Side-chain swaps in a nanobody modelled against Weissella acylphosphatase

The target is an acylphosphatase from Weissella, a small enzyme of a family that hydrolyses acyl phosphates. The site considered here comprises one face of a helix, the loop following it and neighbouring strands.

Target sequence: MQQAVRMNVFGRVQGVGFRWAARQLAERLNIKGYVVNKDDGSVLIEAQGEQADLRKFMAQVEIGPSNGTKVHHVMISSLEVNPEHTVFKIY

Starting nanobody sequence: EVQLVESGGGLVQAGESLRLSCAASGSPSADDMFGWYRQPPGKQREGVAAIINDDIQVYAESVKGRFAISKANAKNTVYLQMNSLRPEDTAVYYCKVMDGIESYWGQGTQVTVSS

Computed backbone of the complex, before any changes:
Amino acid sequence: MQQAVRMNVFGRVQGVGFRWAARQLAERLNIKGYVVNKDDGSVLIEAQGEQADLRKFMAQVEIGPSNGTKVHHVMISSLEVNPEHTVFKIY
Amino acid sequence: EVQLVESGGGLVQAGESLRLSCAASGSPSADDMFGWYRQPPGKQREGVAAIINDDIQVYAESVKGRFAISKANAKNTVYLQMNSLRPEDTAVYYCKVMDGIESYWGQGTQVTVSS
Repeated sequence: MQQAVRMNVFGRVQGVGFRWAARQLAERLNIKGYVVNKDDGSVLIEAQGEQADLRKFMAQVEIGPSNGTKVHHVMISSLEVNPEHTVFKIY
Repeated sequence: EVQLVESGGGLVQAGESLRLSCAASGSPSADDMFGWYRQPPGKQREGVAAIINDDIQVYAESVKGRFAISKANAKNTVYLQMNSLRPEDTAVYYCKVMDGIESYWGQGTQVTVSS
């Protein structure tokens, strides 16, 4: 079953390869959507995929998707699935 | 409603091991994500390890190869085995469960690693 979430990721997450790592993870887990840096230093992710794969993606993001990142807090909310998402983009 | 109680913290010397337990009450789903987080003195809380669907483990890079997360479903208990402890592992360790998008946290257990 397809699900979608918005994740607002706070911590040492900009300028440390976070968005690149998130895309690599999304590609391995067949997650669609995007990742973007926010002006307040946080990172926004909108992620969509099969429920089990999406939960793996969320867990790895919460723990830190790569070396050099420190995720302190993630705010998660539900989204409606958008069939227009066909890849995972970095913005 | 899910309630989480951590135990197993204490004072140990560098290089020693400790095993934390997190007992969950209520009825968390087998599909829930269980995680361990820690808050070092004077710092913000950070993720340590998580287990999803009882068999998929993820770890923070700083603890890979030293810490192991596991779950005993019959007891609704999640464990964190912490080996080769270092002074920088000193923190209050929290258990977390995510049921859908809802998160529940334990009260925390203190781990202190002396050099």

All structures and outcomes here are computational predictions, and no gain or loss in binding has been measured. Numbering runs sequentially along each chain rather than following an antibody scheme. Each step alters the template, the best nanobody so far, and is compared with it. The first template has no reliably modelled position on the target.

1. The first swap is isoleucine 56 to arginine in CDR2, where no contacts can yet be assigned. The variant ranks worse and is discarded. It too lacks a dependable pose, so no contact explains the result.

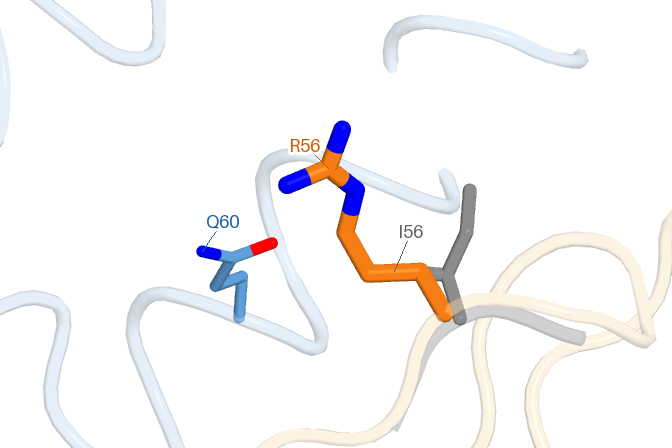
Isoleucine 56 to arginine near target Gln60, with the old binder laid onto the new pose, the old side chain gray, the new one orange and target residues blue. Dashes in these pictures mark polar contacts in a single prediction; the discussion ignores those that don't recur across predictions.

2. In CDR3 of the same unplaced binder, the swap is aspartate 99 to glutamine. Predicted affinity rises, and this becomes the template. The complex can now be placed, but Gln99 makes no lasting contact, so any benefit from removing the negative charge is probably indirect.

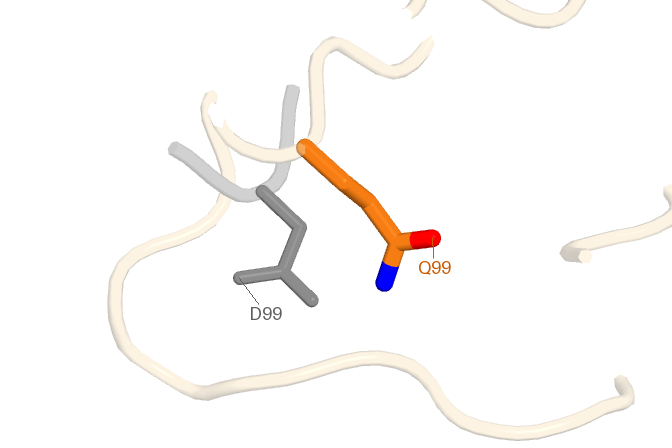
Aspartate 99 to glutamine, with no target residue close enough to draw.

3. Isoleucine 101 to leucine alters a CDR3 residue resting on the target's Ile76 and Ser77. The calculation favors the swap, which is kept. Leu101 lies against target Ser77 and Ser78; branching farther from the backbone may fit this strand better.

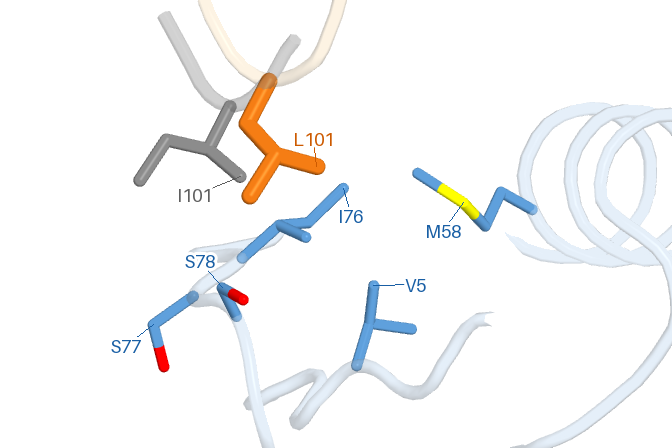
Isoleucine 101 to leucine, with target Val5, Met58, Ile76, Ser77 and Ser78.

4. Aspartate 54 to glutamate lengthens a CDR2 side chain with no consistent partner. The ranking is essentially unchanged, and the template stands. Glu54 finds no partner either, which may explain the indifference, although binder Ile52 loses its contact with target Ala59.

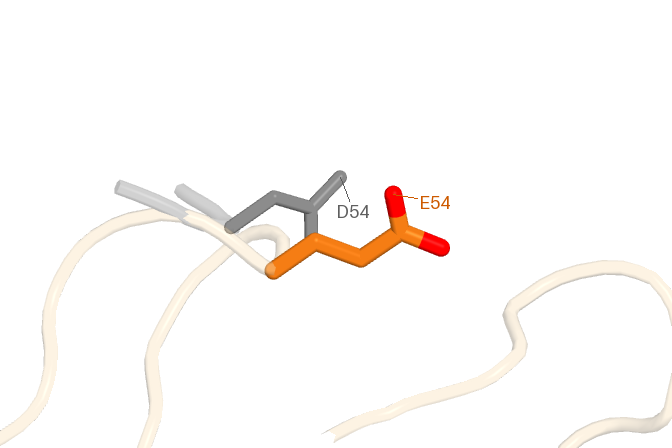
Aspartate 54 to glutamate, with no target residue within drawing range.

5. Isoleucine 52 to histidine replaces a CDR2 residue nestled against the target's Lys56 and Ala59. Predicted affinity falls, so isoleucine stays. His52 merely grazes target Arg55, suggesting that a flat, polar ring cannot reproduce the aliphatic packing.

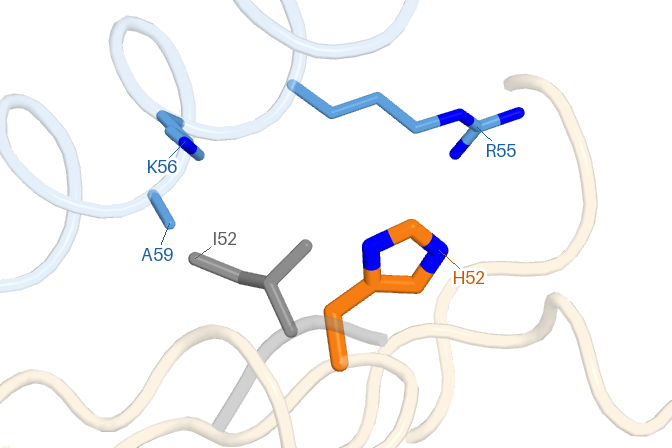
Isoleucine 52 to histidine, with target Arg55, Lys56 and Ala59.

6. In CDR1, aspartate 31 to proline changes a residue that only brushes target Arg55. The variant ranks far worse and is dropped. No reliable pose remains, perhaps because proline restricts the loop's backbone and removes an amide hydrogen.

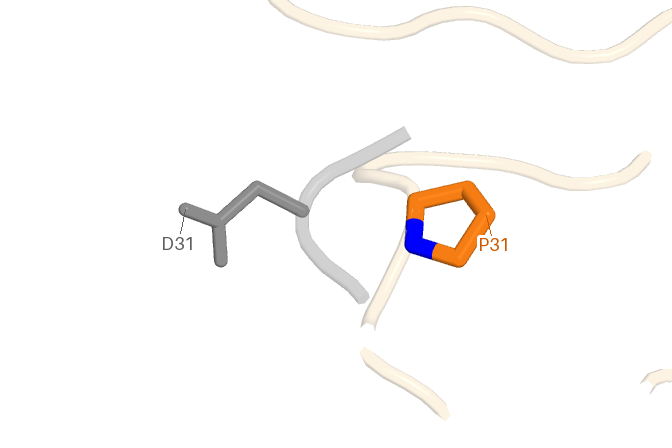
Aspartate 31 to proline, with no target residue near enough to show.

7. Isoleucine 52 to lysine returns to the side chain lying on target Lys56 and Ala59. The calculation strongly disfavors it, and the template is retained. The binder can no longer be placed with confidence, plausibly because the new positive charge is repelled by target Arg55 and Lys56.

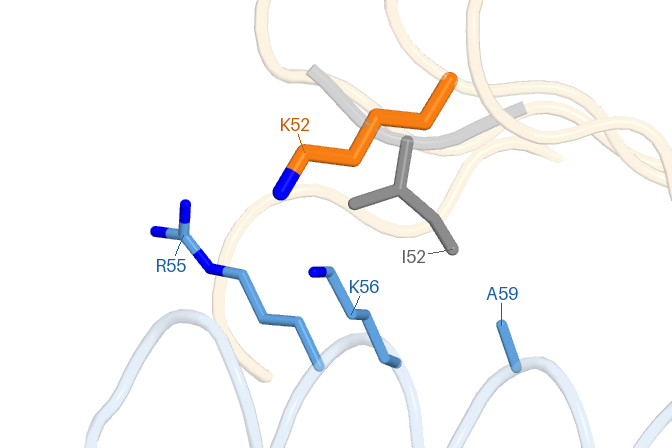
Isoleucine 52 to lysine, with target Arg55, Lys56 and Ala59.

8. Two CDR2 swaps come together, valine 58 to threonine and tyrosine 59 to arginine. The valine sits on target Gln60 and Ile63, which the tyrosine only skims. The pair ranks worse and is set aside. Thr58 touches target Ala59, Gln60 and Ile63 and hydrogen-bonds to Gln60, while Arg59 just reaches Ile63. However, binder Tyr37 leaves target Ile63, and binder Ile52 leaves Ala59. Lost nonpolar packing may outweigh the new bond, though neither swap can be blamed individually.

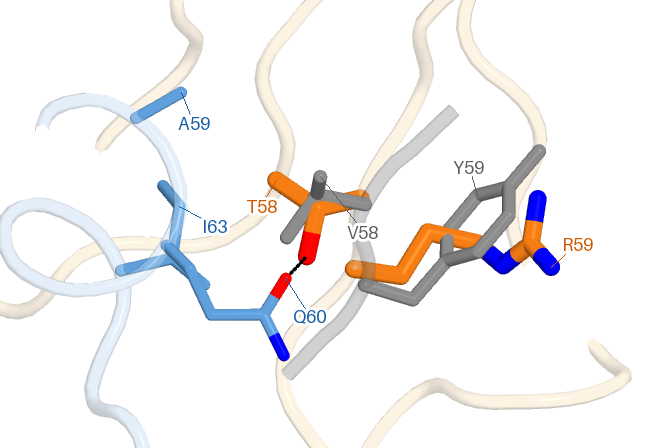
Valine 58 to threonine and tyrosine 59 to arginine, with target Ala59, Gln60 and Ile63.

9. Isoleucine 56 to threonine acts on a residue now leaning on target Lys56. The result ranks better and becomes the template. Thr56 preserves that contact, and binder Val58 gains one with target Ala59. A smaller, uncharged side chain may let CDR2 settle closer to the helix.

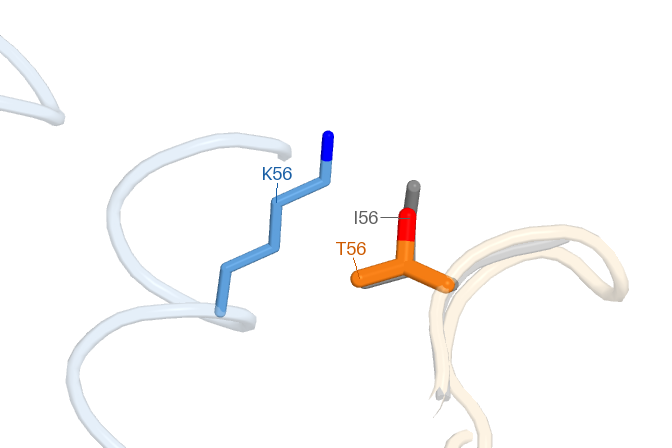
Isoleucine 56 to threonine, with target Lys56.

10. Lysine 96 to isoleucine, at the base of CDR3, replaces a residue salt-bridged to target Glu62. Predicted affinity falls sharply, and lysine is kept. The variant has no trustworthy pose. Isoleucine cannot pair with a carboxylate, so the salt bridge is probably an anchor.

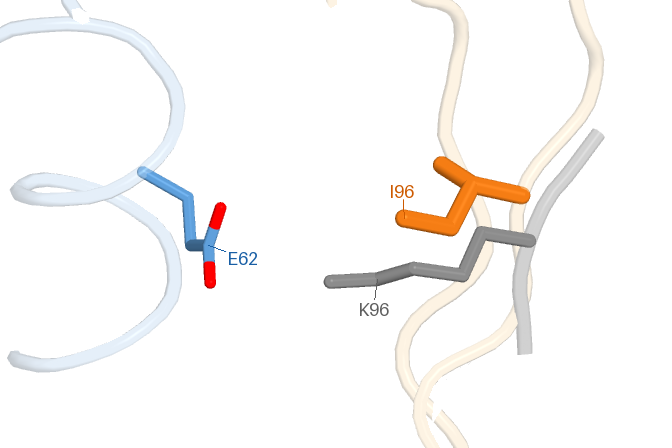
Lysine 96 to isoleucine, with target Glu62.

11. Aspartate 31 to serine alters a residue now joined to target Arg55 by a backbone hydrogen bond. The calculation shows no clear preference, leaving the template as it is. Ser31 has no stable contact, but binder Asp32 forms a salt bridge with Arg55 and may compensate. This tolerance suggests that proline's penalty arose from the backbone more than from lost charge.

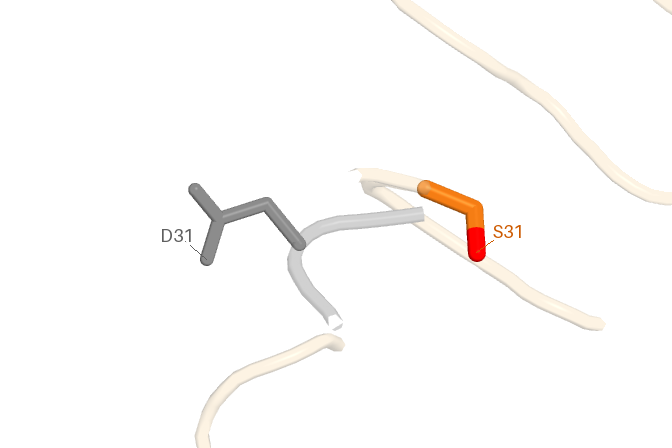
Aspartate 31 to serine, with the old binder laid onto the new pose and no target residue close enough to draw.

12. Isoleucine 52 to leucine is combined with methionine 98 to leucine in CDR3. The isoleucine currently contacts target Ala59, and the methionine target Met58 and Ile76. Predicted affinity rises markedly, and both swaps are carried forward. Leu52 lies along target Arg55 and Lys56, while binder Leu98 and Gly100 make backbone hydrogen bonds to Arg55. Binder Asp31 also packs against that arginine, and Leu101 reaches target Ile76. Gathering all three CDRs around Arg55 likely explains the gain, which cannot be divided between the swaps.

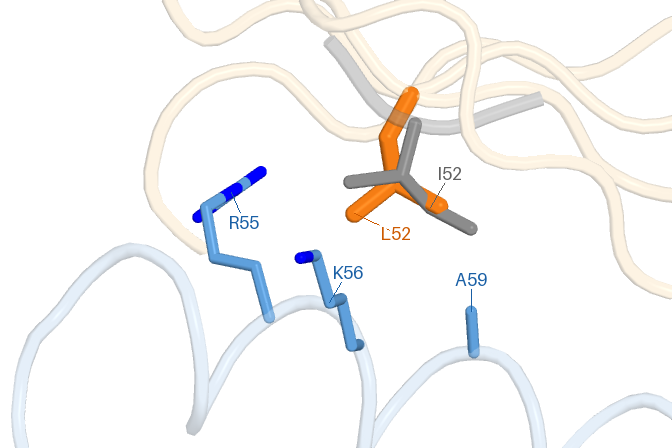
Isoleucine 52 to leucine, with target Arg55, Lys56 and Ala59.

13. Aspartate 54 to glutamate recurs, with the aspartate now salt-bridged to target Lys56. The variant ranks much worse and is not kept. Glu54 holds no steady contact, and binder Asp31 loses its packing on target Arg55, as Leu98 and Gly100 lose their hydrogen bonds to it. An extra methylene, tolerated in step 4, apparently matters once the acid has a partner at a set distance.

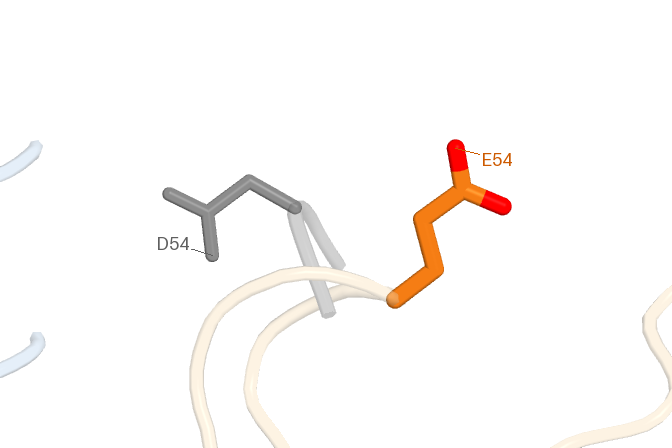
Aspartate 54 to glutamate, with the old binder laid onto the new pose and no target residue in drawing range.

14. Leucine 52 to threonine shortens the side chain spanning target Arg55 and Lys56. This swap is disfavored by the calculation, so leucine remains. Thr52 reaches only Lys56, and binder Asp31 no longer packs against Arg55. Threonine seems too short and polar to cover both residues' hydrocarbon stems.

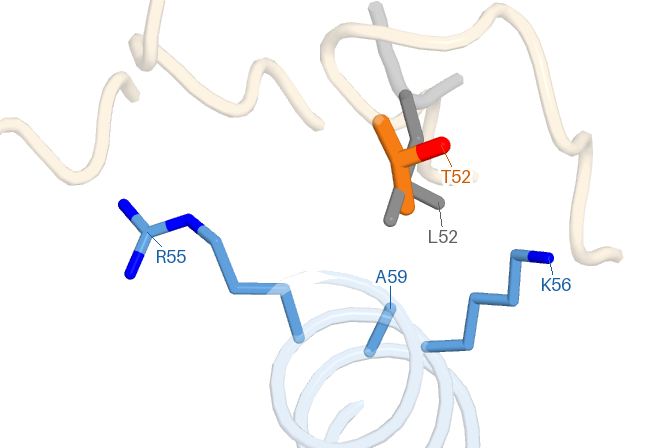
Leucine 52 to threonine, with target Arg55, Lys56 and Ala59.

15. Methionine 33 to isoleucine changes a CDR1 residue lying against target Ala59. The variant ranks better and takes over as template. Ile33 touches both Ala59 and Arg55 of the target, although binder Gln44 loses a hydrogen bond to target His72. The stiffer, branched side chain probably fits the helix more snugly.

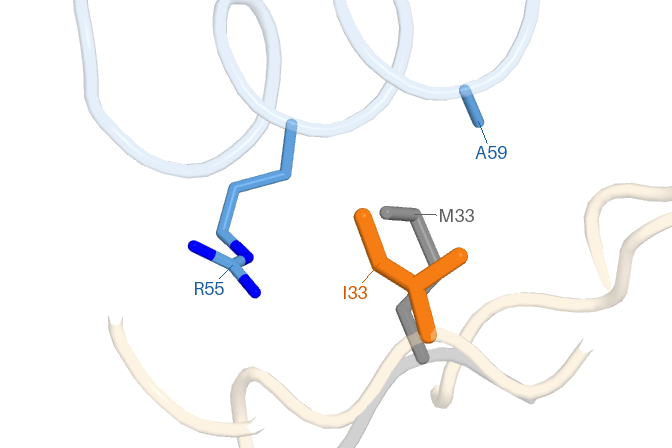
Methionine 33 to isoleucine, with target Arg55 and Ala59.

16. Lysine 96 to arginine revisits the partner of target Glu62. Predicted affinity holds about level, and the template is unchanged. Arg96 keeps the salt bridge, though binder Tyr37 stops packing against Glu62. Positive charge appears to matter more here than which residue supplies it.

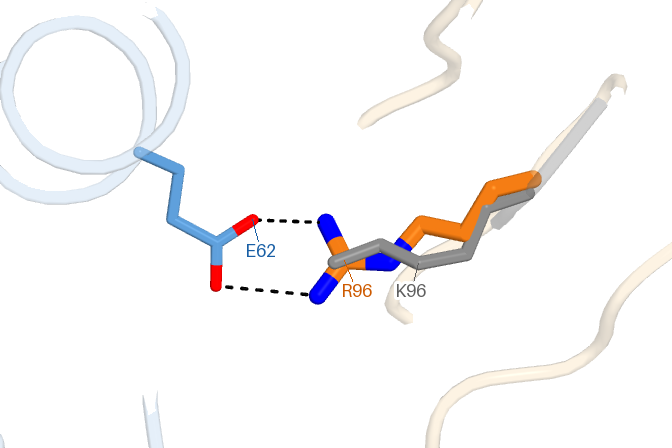
Lysine 96 to arginine, with target Glu62.

The best design overall is the template from step 15, carrying Ile33, Leu52, Thr56, Leu98, Gln99 and Leu101. It ranks far better than the starting nanobody, and its interface is predicted with confidence.

Final nanobody sequence: EVQLVESGGGLVQAGESLRLSCAASGSPSADDIFGWYRQPPGKQREGVAAILNDDTQVYAESVKGRFAISKANAKNTVYLQMNSLRPEDTAVYYCKVLQGLESYWGQGTQVTVSS

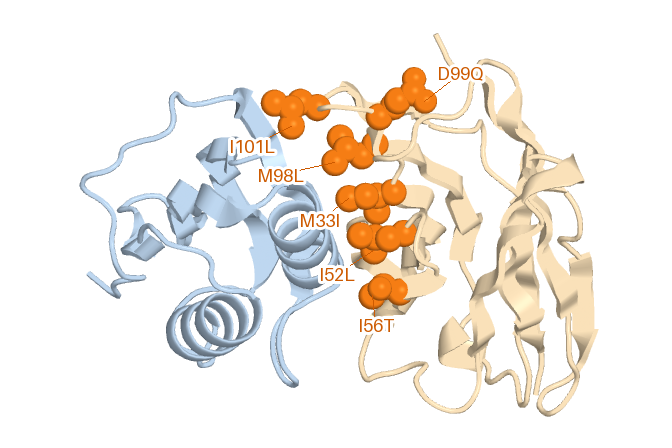
The final complex, with the target pale blue, the binder pale orange and side chains that differ from the start as orange spheres.

The predictions favor a binder centred on the target's helix. Target Arg55 takes backbone hydrogen bonds from binder positions 31, 98 and 100, plus a salt bridge from Asp31, although serine was tolerated there in an earlier template. Branched aliphatic residues, binder Ile33 and Leu52, cover target Arg55, Lys56 and Ala59. Target Lys56 is best served by a short acid at binder position 54 and a small threonine at 56, while target Glu62 calls for lysine or arginine at binder position 96.

Around this core, binder Tyr37, Ala50 and Val58 cover target Ile63, and Leu101 suits the strand at target Ser77 and Ser78. Framework residues 44 to 46 meet target His72 and Lys70, though no swap tests them. The calculations argue against proline at binder position 31, polar or positively charged residues at 52, a longer acid at 54 once its salt bridge has formed, and loss of the positive charge at 96.